# Editing a nanobody against elongation factor P

The target, elongation factor P from the Microgenomates group: MEKTKATQLKKGNILQLDGAVWVVVSSERNFRGRGAGSVTIKMRNVKTGASVSRNYRSDELFELMQTQTLPLQYLYKTGESLFFMNPLDYEQYELAAELVGDLAKYLKEEQTVHVMMYENTPLSIIPPKSVRLKVTAAEDAVKGDTTGNAKKPVTLETGATIMAPLFIKPGEEIIVNAETGEYVERANN

The starting nanobody, numbered sequentially along its chain: EVQLVESGGGLVEAGGSLRLSCVASGLTLDDAIVAWFRQVPGQEREFVSHITMDGDKTYYADSVKGRFTISRDNAKNAMYLQMNELKPDDTAVYYCAAKLPSGYGRRVYSSMEFWGQGTQVTVSS

Computed backbone of the complex, before any changes:
């Protein structure tokens, strides 16, 4: 059974605590001057969905639970949830939007996303490093902006806006770093 | 109180067609996750079809793909299942089901909150 200090807990970790199983939503270190710091952990009960926020000593140990990953098809997002489907049995899974965060901006509908599971309950996603997305809108380059270093806003098929080189046109596919939101390159055919 | 009422089932010869309706009250269907299921007695309930909340995409079990069409009419707060080229293997009780998004992780179909009473579809050979 693996034990982990409070300071090492990350979003998506699954804890067994007080007779229940929790998913970590966020963690923040707090410093207390001379003494050992503390960590504030926001977590959700996996069975009830109830959220709590608790403060722990930095050296407190937690039992991490084993999880597995399923490749699921992303369907859509509401204000509170993202929805995924297993294409083999068509079961759908709802995942709290706050556990996905800004990554949702770069998820393409029907894209395969790896979802971390505990006993058939979806808890978080494994973030993709890069994503292939189609540009849906981009302004034409203005005369005189041909330096190759200039960038312009482009709109992606997900609705997100990023900065991309002036030569990018609507209809092109590009590779985006999902962690930074930065243009990487044109997609190869 | 939320109610889902299915209609349109019946007896039909193989190769025939039926159109099922599911009308909701106490719930707006386009704010909910909705799907059709079917069940043969003694077997587990089986997914048939789903239409997304925005109505943009439809999904079907492989056994019905190409023969069944799900649709929705938001003005009537209704969901429909057009069933063409029916086979004896399509004989079952058909249910519509709905759930509101919960904002936390759940297996959706096992947590469906609202179910209709079901409508029997019988396909004779």
């Amino acid at each position: 059974m693996e034990k982990t200090k409070a300071t090492q807990l990350k979003k998506g970790n699954i804890l067994q605590l007080d007779g229940a199983v929790w998913v970590v939503v966020s963690s923040e270190r707090n410093f207390r001057g001379r003494g050992a710091g503390s960590v504030t952990i926001k977590m959700r009960n996996v069975k009830t969905g109830a959220s709590v926020s608790r403060n722990y000593r930095s050296d407190e140990l937690f039992e991490l639970m084993q999880t597995q990953t399923l490749p699921l098809q992303y369907l859509y997002k509401t204000g509170e949830s993202l929805f995924f489907m297993n294409p083999l049995d068509y079961e759908q899974y709802e995942l709290a939007a706050e556990l996905v965060g800004d990554l949702a901006k770069y998820l393409k509908e029907e894209q395969t996303v790896h979802v971390m599971m505990y006993e058939n309950t979806p808890l978080s996603i494994i973030p993709p490093k890069s994503v292939r997305l189609k540009v849906t809108a981009a302004e034409d380059a203005v005369k005189g902006d041909t330096t190759g270093n200039a960038k312009k806003p482009v709109t992606l098929e997900t609705g997100a806006t990023i900065m991309a080189p002036l030569f990018i046109k609507p209809g092109e596919e590009i590779i985006v770093n999902a962690e930074t939101g930065e243009y990487v390159e044109r997609a190869n055919n | 109180e939320v109610q889902l009422v299915e209609s349109g089932g019946g007896l039909v010869e193989a190769g025939g067609s039926l159109r099922l309706s599911c009308v909701a009250s106490g719930l707006t269907l386009d704010d909910a996750i909705v799907a059709w299921f079917r069940q043969v007695p003694g077997q587990e309930r089986e997914f048939v079809s789903h239409i997304t909340m925005d109505g943009d995409k439809t999904y079907y079990a492989d056994s019905v793909k190409g023969r069944f069409t799900i649709s929705r009419d938001n003005a009537k707060n209704a969901m429909y299942l057009q069933m063409n080229e029916l086979k004896p293997d399509d004989t079952a009780v058909y249910y519509c089901a709905a759930k509101l998004p919960s904002g936390y992780g759940r297996r959706v179909y096992s947590s469906m909150e609202f179910w209709g009473q079901g409508t029997q579809v019988t396909v004779s050979s």

All structures here, and all gains, losses and neutral effects, are computed rather than measured.

## The binder at target residues 75 to 93

Round 1 changes the binder's Tyr109 to Phe in CDR3, and the modelled interface improves. Both rings lie against the target's Tyr90, Glu91 and Gln92. Removing the hydroxyl costs a hydrogen bond to Gln92, which suggests that the ring matters more. Elsewhere, binder Ser110 gains hydrogen bonds to target Glu91, while binder Lys99 loses its salt bridge to target Glu94. This design becomes the template, the running best on which edits are made.

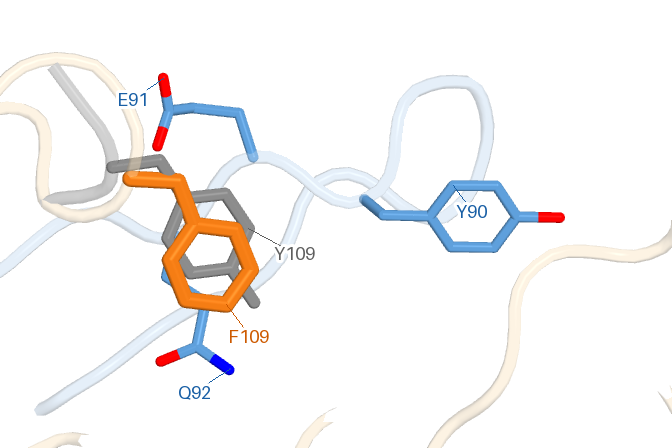
Tyr109 to Phe, with the old side chain gray, the new one orange, and target Tyr90, Glu91 and Gln92 blue. Dashes in these pictures mark polar contacts in a single prediction; the description keeps to bonds found in a majority of the models.

Round 2 changes Tyr59 to Arg in CDR2, which underperforms the template in silico. Tyrosine rests on the target's Leu75 and Met85. Arginine keeps Met85 and forms a salt bridge with target Glu110, but leaves Leu75. The charge pair probably does not repay the lost hydrophobic contact, and Tyr59 stays.

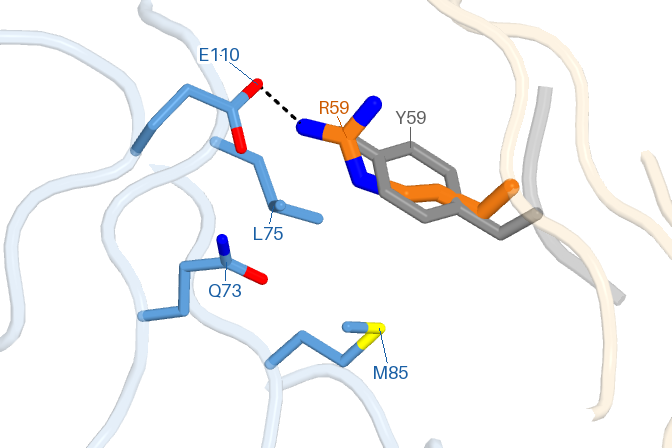
Tyr59 to Arg beside target Leu75, Met85 and Glu110.

In round 3, Arg107 to Phe in CDR3 gives weaker predicted binding. Phenylalanine still touches the target's Glu91, Tyr93 and Asn120, but cannot make arginine's salt bridge with Glu91. Binder Pro101 also loses contact with target Phe83. A positive charge seems better suited to this acidic neighbour, so the template keeps Arg107.

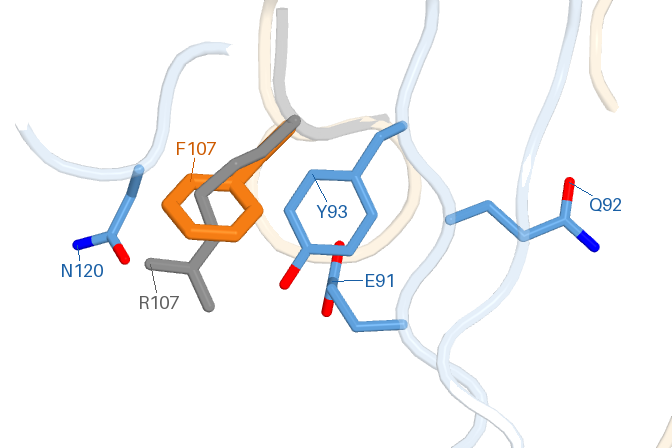
Arg107 to Phe near target Glu91, Tyr93 and Asn120.

## CDR3 around the target's Glu94 strand

Round 4 changes Gly105 to Asn, and predicted binding is stronger. Glycine only grazes the target, whereas asparagine settles against its Leu95 and Pro122 and hydrogen-bonds to the backbone of Ala96, Pro122 and Leu123. An amide can both donate and accept hydrogen bonds, which plausibly suits this exposed main chain. Binder Arg106 also gains a salt bridge to target Glu94. Asn105 joins the template.

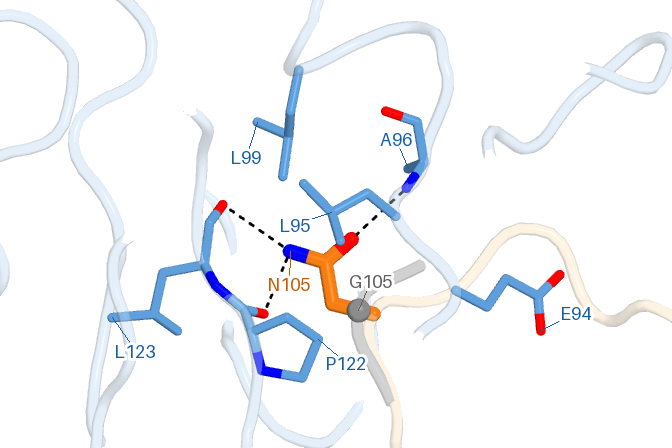
Gly105 to Asn among target Leu95, Ala96, Pro122 and Leu123.

Round 5, Phe109 to Ala, is predicted to be severely damaging. The template's ring spans target Tyr90, Glu91 and Gln92, a surface that a methyl group is presumably too small to cover. The variant cannot be placed reliably on the target, so it offers no contacts to compare and is dropped.

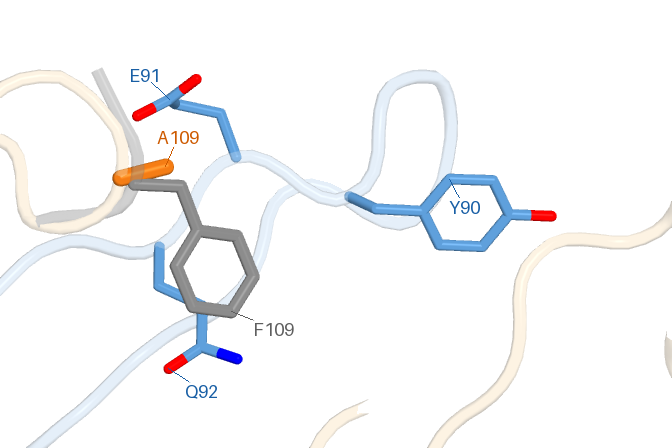
Phe109 to Ala with target Tyr90, Glu91 and Gln92.

The edit in round 6, Tyr104 to Met, is predicted to be tolerated. Tyrosine touches the target's Thr48 and Gly49, while methionine reaches only Thr48, and binder Asn105 loses its hydrogen bond to target Leu123. Neither lost contact appears to matter much. With no clear gain, the template retains Tyr104.

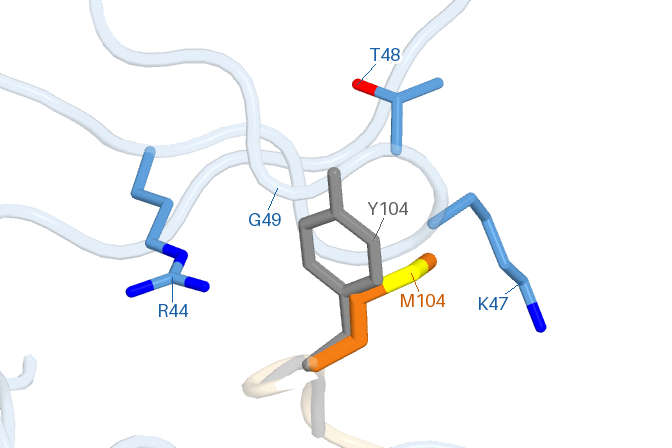
Tyr104 to Met near target Thr48 and Gly49.

Round 7 combines Ser102 to Tyr with Gly103 to Asn, and the modelled interface deteriorates sharply. In the template, Ser102 hydrogen-bonds to target Glu94 through both backbone and side chain, and the Gly103 backbone bonds to target Ser81 and Glu94. Afterwards, Tyr102 hardly reaches Glu94, Asn103 bonds to target Glu80 instead, and binder Arg106 loses its salt bridge. The disrupted network around Glu94 is the likely cause, though neither edit can be blamed alone. Both are discarded.

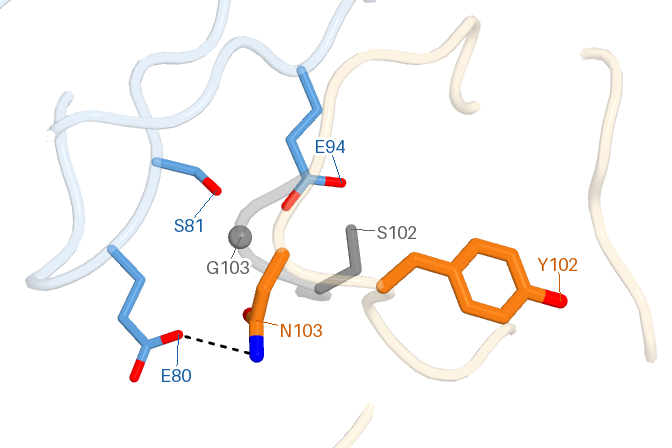
Ser102 to Tyr and Gly103 to Asn beside target Glu80, Ser81 and Glu94.

In round 8, Gly103 to Tyr underperforms in silico. Tyrosine keeps the backbone bond to target Glu94 and leans on target Glu80, but the bond to Ser81 disappears. A bulky residue may keep this part of the loop from seating closely. The template is unchanged.

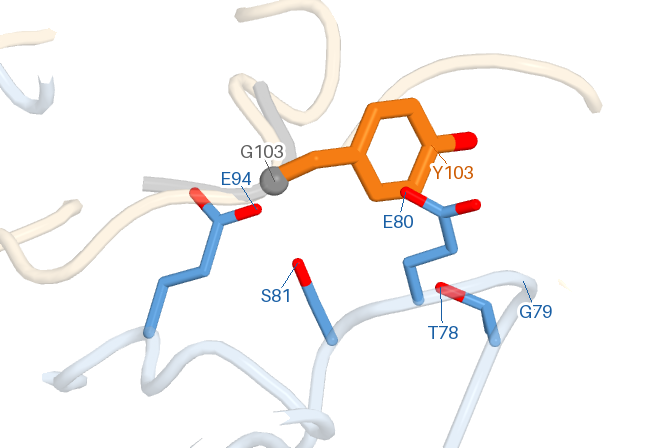
Gly103 to Tyr near target Glu80, Ser81 and Glu94.

Round 9 changes Gly103 to Ala, and predicted binding is weaker. Alanine only brushes the target and loses glycine's bonds to its Ser81 and Glu94, although binder Ser102 picks up a backbone bond to Ser81. Since even a methyl group carries a cost, the position probably depends on glycine's small size or backbone freedom. Gly103 stays.

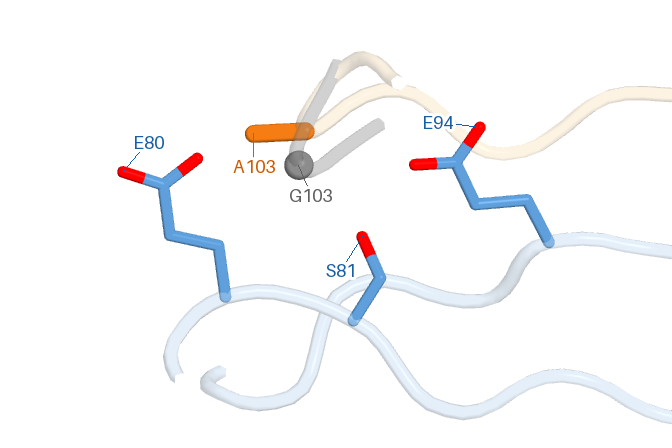
Gly103 to Ala with target Glu80, Ser81 and Glu94.

With Phe109 to Gly in round 10, the design greatly underperforms in silico. The ring that covered target Tyr90, Glu91 and Gln92 is gone and, as with alanine, no trustworthy bound arrangement emerges. The two results suggest that Phe109 is an anchor, and it remains in the template.

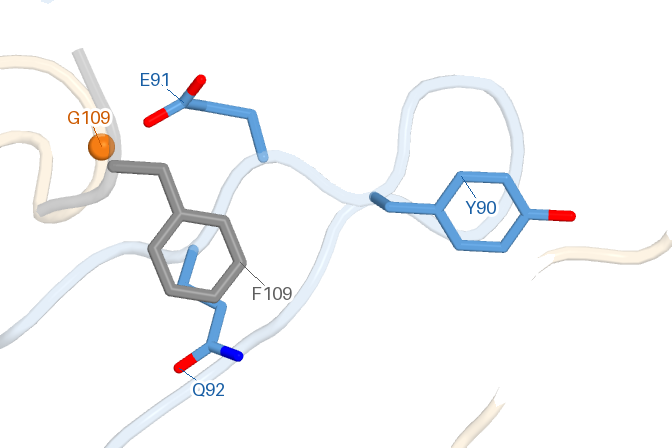
Phe109 to Gly with target Tyr90, Glu91 and Gln92.

## The CDR loops across the target's strands and adjoining loops

Round 11 pairs Met53 to Trp in CDR2 with Asn105 to Ser, and the modelled interface deteriorates. Methionine lies against target Tyr76 and Thr78, whereas tryptophan merely skims Thr78. Serine preserves asparagine's contacts apart from the bond to target Leu123, and binder Arg106 loses its salt bridge to target Glu94. Either edit could be responsible, and neither is kept.

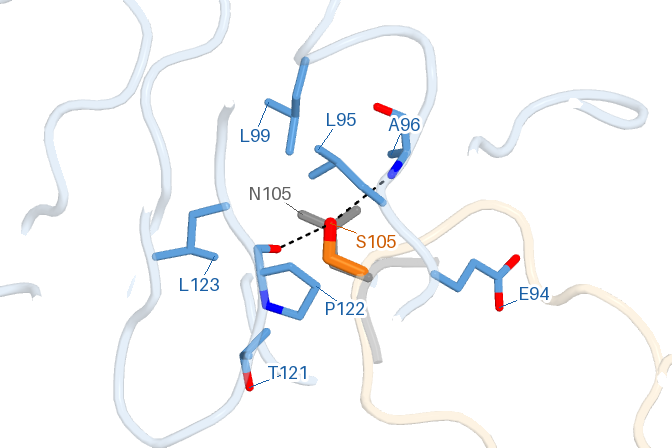
Asn105 to Ser among target Leu95, Ala96, Pro122 and Leu123.

Round 12 makes the edits Gly103 to Lys and Phe109 to Leu, a combination predicted to be damaging. Like alanine, lysine loses the backbone bonds to target Ser81 and Glu94, while binder Ser102 gains one to Ser81. Leucine holds the backbone bond to target Glu91 and touches Gln92, but no longer covers Tyr90. Both losses may contribute, and the template stands.

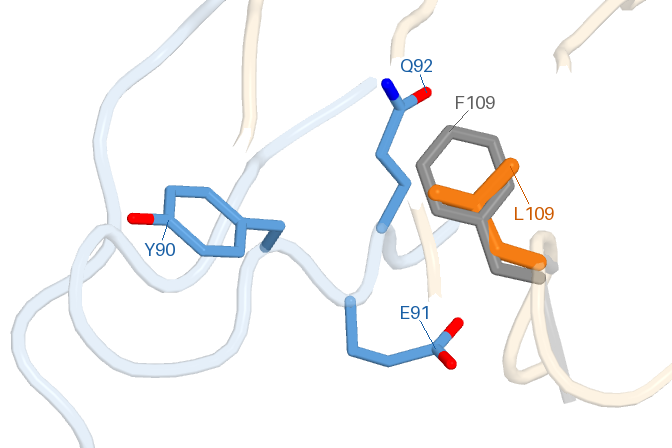
Phe109 to Leu beside target Tyr90, Glu91 and Gln92.

In round 13, Val108 to Ser makes predicted binding far weaker. Valine sits against target Gln92 and Tyr93, while its backbone bonds to Glu91 and pairs with the main chain of Gln92. The serine variant yields no dependable model of the complex. Valine's branched, nonpolar side chain favors an extended backbone and may hold this pairing in place. Val108 is retained.

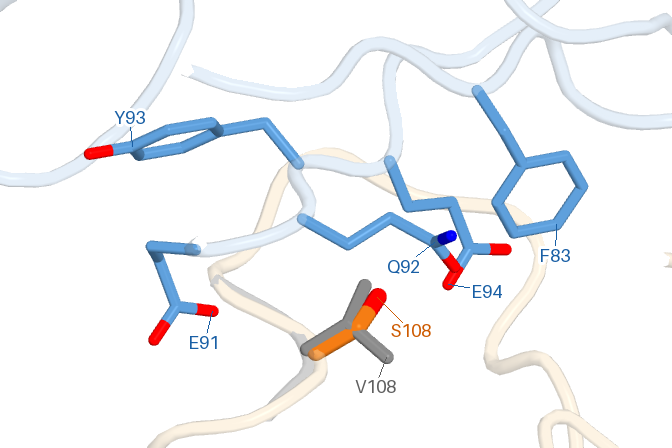
Val108 to Ser with target Phe83, Glu91, Gln92, Tyr93 and Glu94.

Round 14 changes Thr52 to Pro and Met53 to Trp, which together underperform in silico. Proline touches target Tyr76 as threonine does, but tryptophan again gives up Tyr76 and scarcely meets Thr78. The repeated loss hints that flexible methionine fits better than a rigid indole, although Trp53 is never tested alone. Neither edit is carried forward.

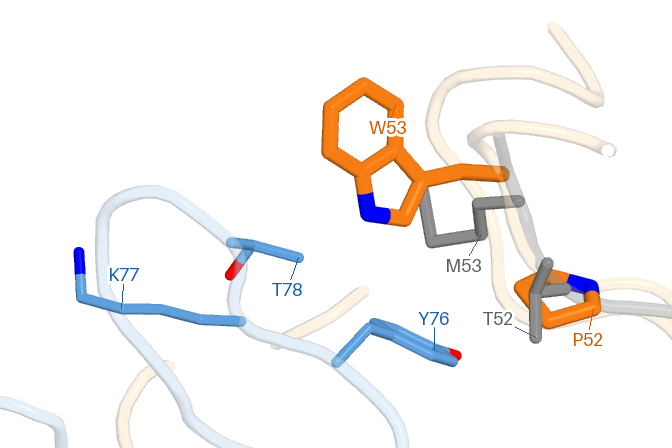
Thr52 to Pro and Met53 to Trp near target Tyr76 and Thr78.

Round 15 brings Arg107 to Glu with Phe109 to Leu, and the modelled interface deteriorates. Glutamate keeps arginine's contacts with target Glu91, Tyr93 and Asn120 and adds a hydrogen bond to Asn120, but puts a negative charge near Glu91. Binder Leu109 and Ala61 both lack the template's contact with target Tyr90, and binder Arg106 loses its salt bridge. Repulsion and poorer packing are both plausible causes, and the pair is set aside.

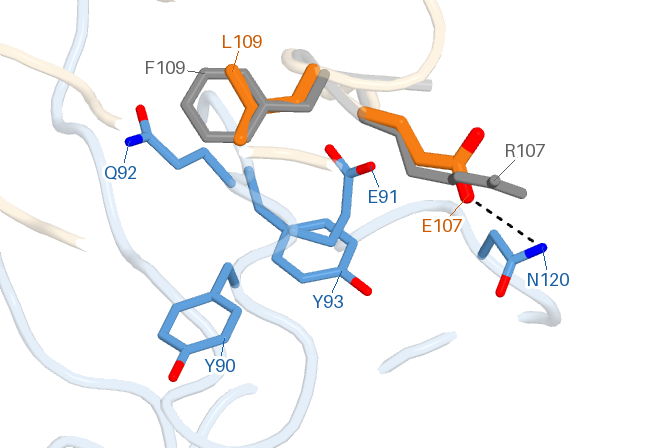
Arg107 to Glu and Phe109 to Leu beside target Tyr90, Glu91, Tyr93 and Asn120.

In round 16, Tyr104 to Asn leaves predicted binding about the same. Contact with target Thr48 and Gly49 gives way to a hydrogen bond with target Arg44, and binder Asn105 loses its bond to target Leu123. Position 104 appears to accept quite different chemistries. The template keeps tyrosine.

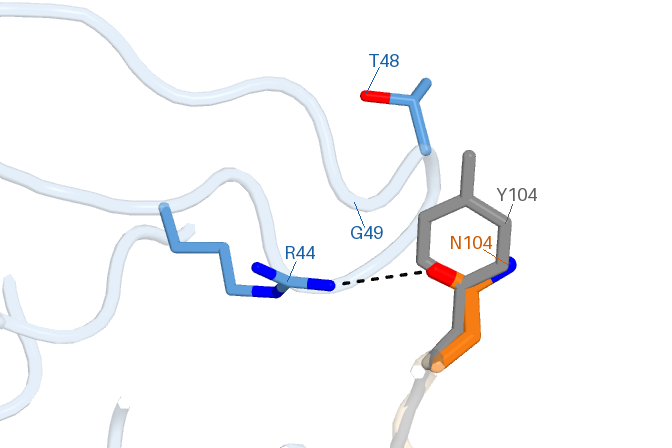
Tyr104 to Asn near target Arg44, Thr48 and Gly49.

Round 17 combines Ile33 to Val in CDR1 with Arg106 to Gly, and the result outperforms the template in silico. Valine touches target Phe83 as isoleucine did. Glycine keeps the main-chain pairing with target Glu94 but gives up the salt bridge. The bonds from binder Gly103 to target Ser81 and from binder Asn105 to target Leu123 also vanish. These contacts do not explain the gain, and neither edit can be credited separately. Both enter the template.

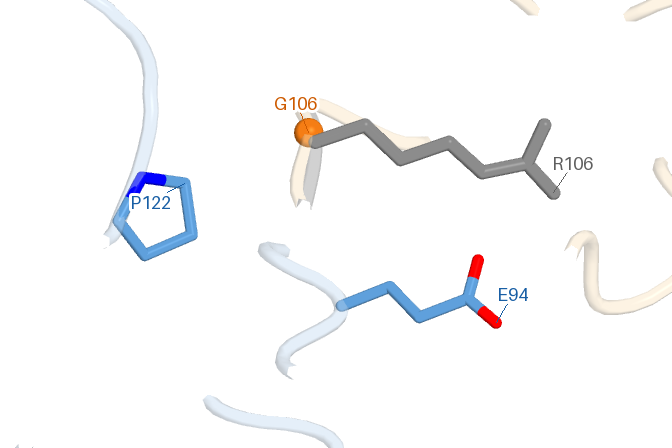
Arg106 to Gly beside target Glu94 and Pro122.

## The whole interface

The best design carries Ile33 to Val, Gly105 to Asn, Arg106 to Gly and Tyr109 to Phe. It far outperforms the starting nanobody in silico, and its interface is predicted with moderate confidence.

Its sequence is: EVQLVESGGGLVEAGGSLRLSCVASGLTLDDAVVAWFRQVPGQEREFVSHITMDGDKTYYADSVKGRFTISRDNAKNAMYLQMNELKPDDTAVYYCAAKLPSGYNGRVFSSMEFWGQGTQVTVSS

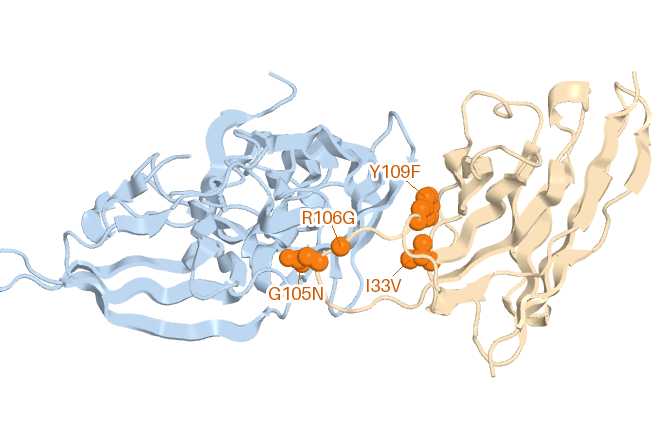
The final complex, with the target pale blue, the binder pale orange and the side chains that differ from the start as orange spheres.

The predictions favor a binder whose CDR3 runs along the target from Tyr90 to Glu94, held by backbone hydrogen bonds, a nonpolar Val108 and an aromatic ring at 109, preferably Phe. They also favor Ser102 and Gly103 beside target Glu94, and Asn105 reaching the target backbone at Ala96 and Pro122. Arg107 is preferred near target Glu91, while in CDR2, Met53 and Tyr59 supply packing against target Tyr76, Leu75 and Met85. Position 104 is permissive, and Val33 with Gly106 is favored as a pair, so a salt bridge from 106 appears dispensable.

The predictions weigh most heavily against a tiny residue at 109, serine at 108 and enlarging 102 and 103 together. They also disfavor replacing Gly103, removing the positive charge at 107, and trading the ring at 59 for arginine.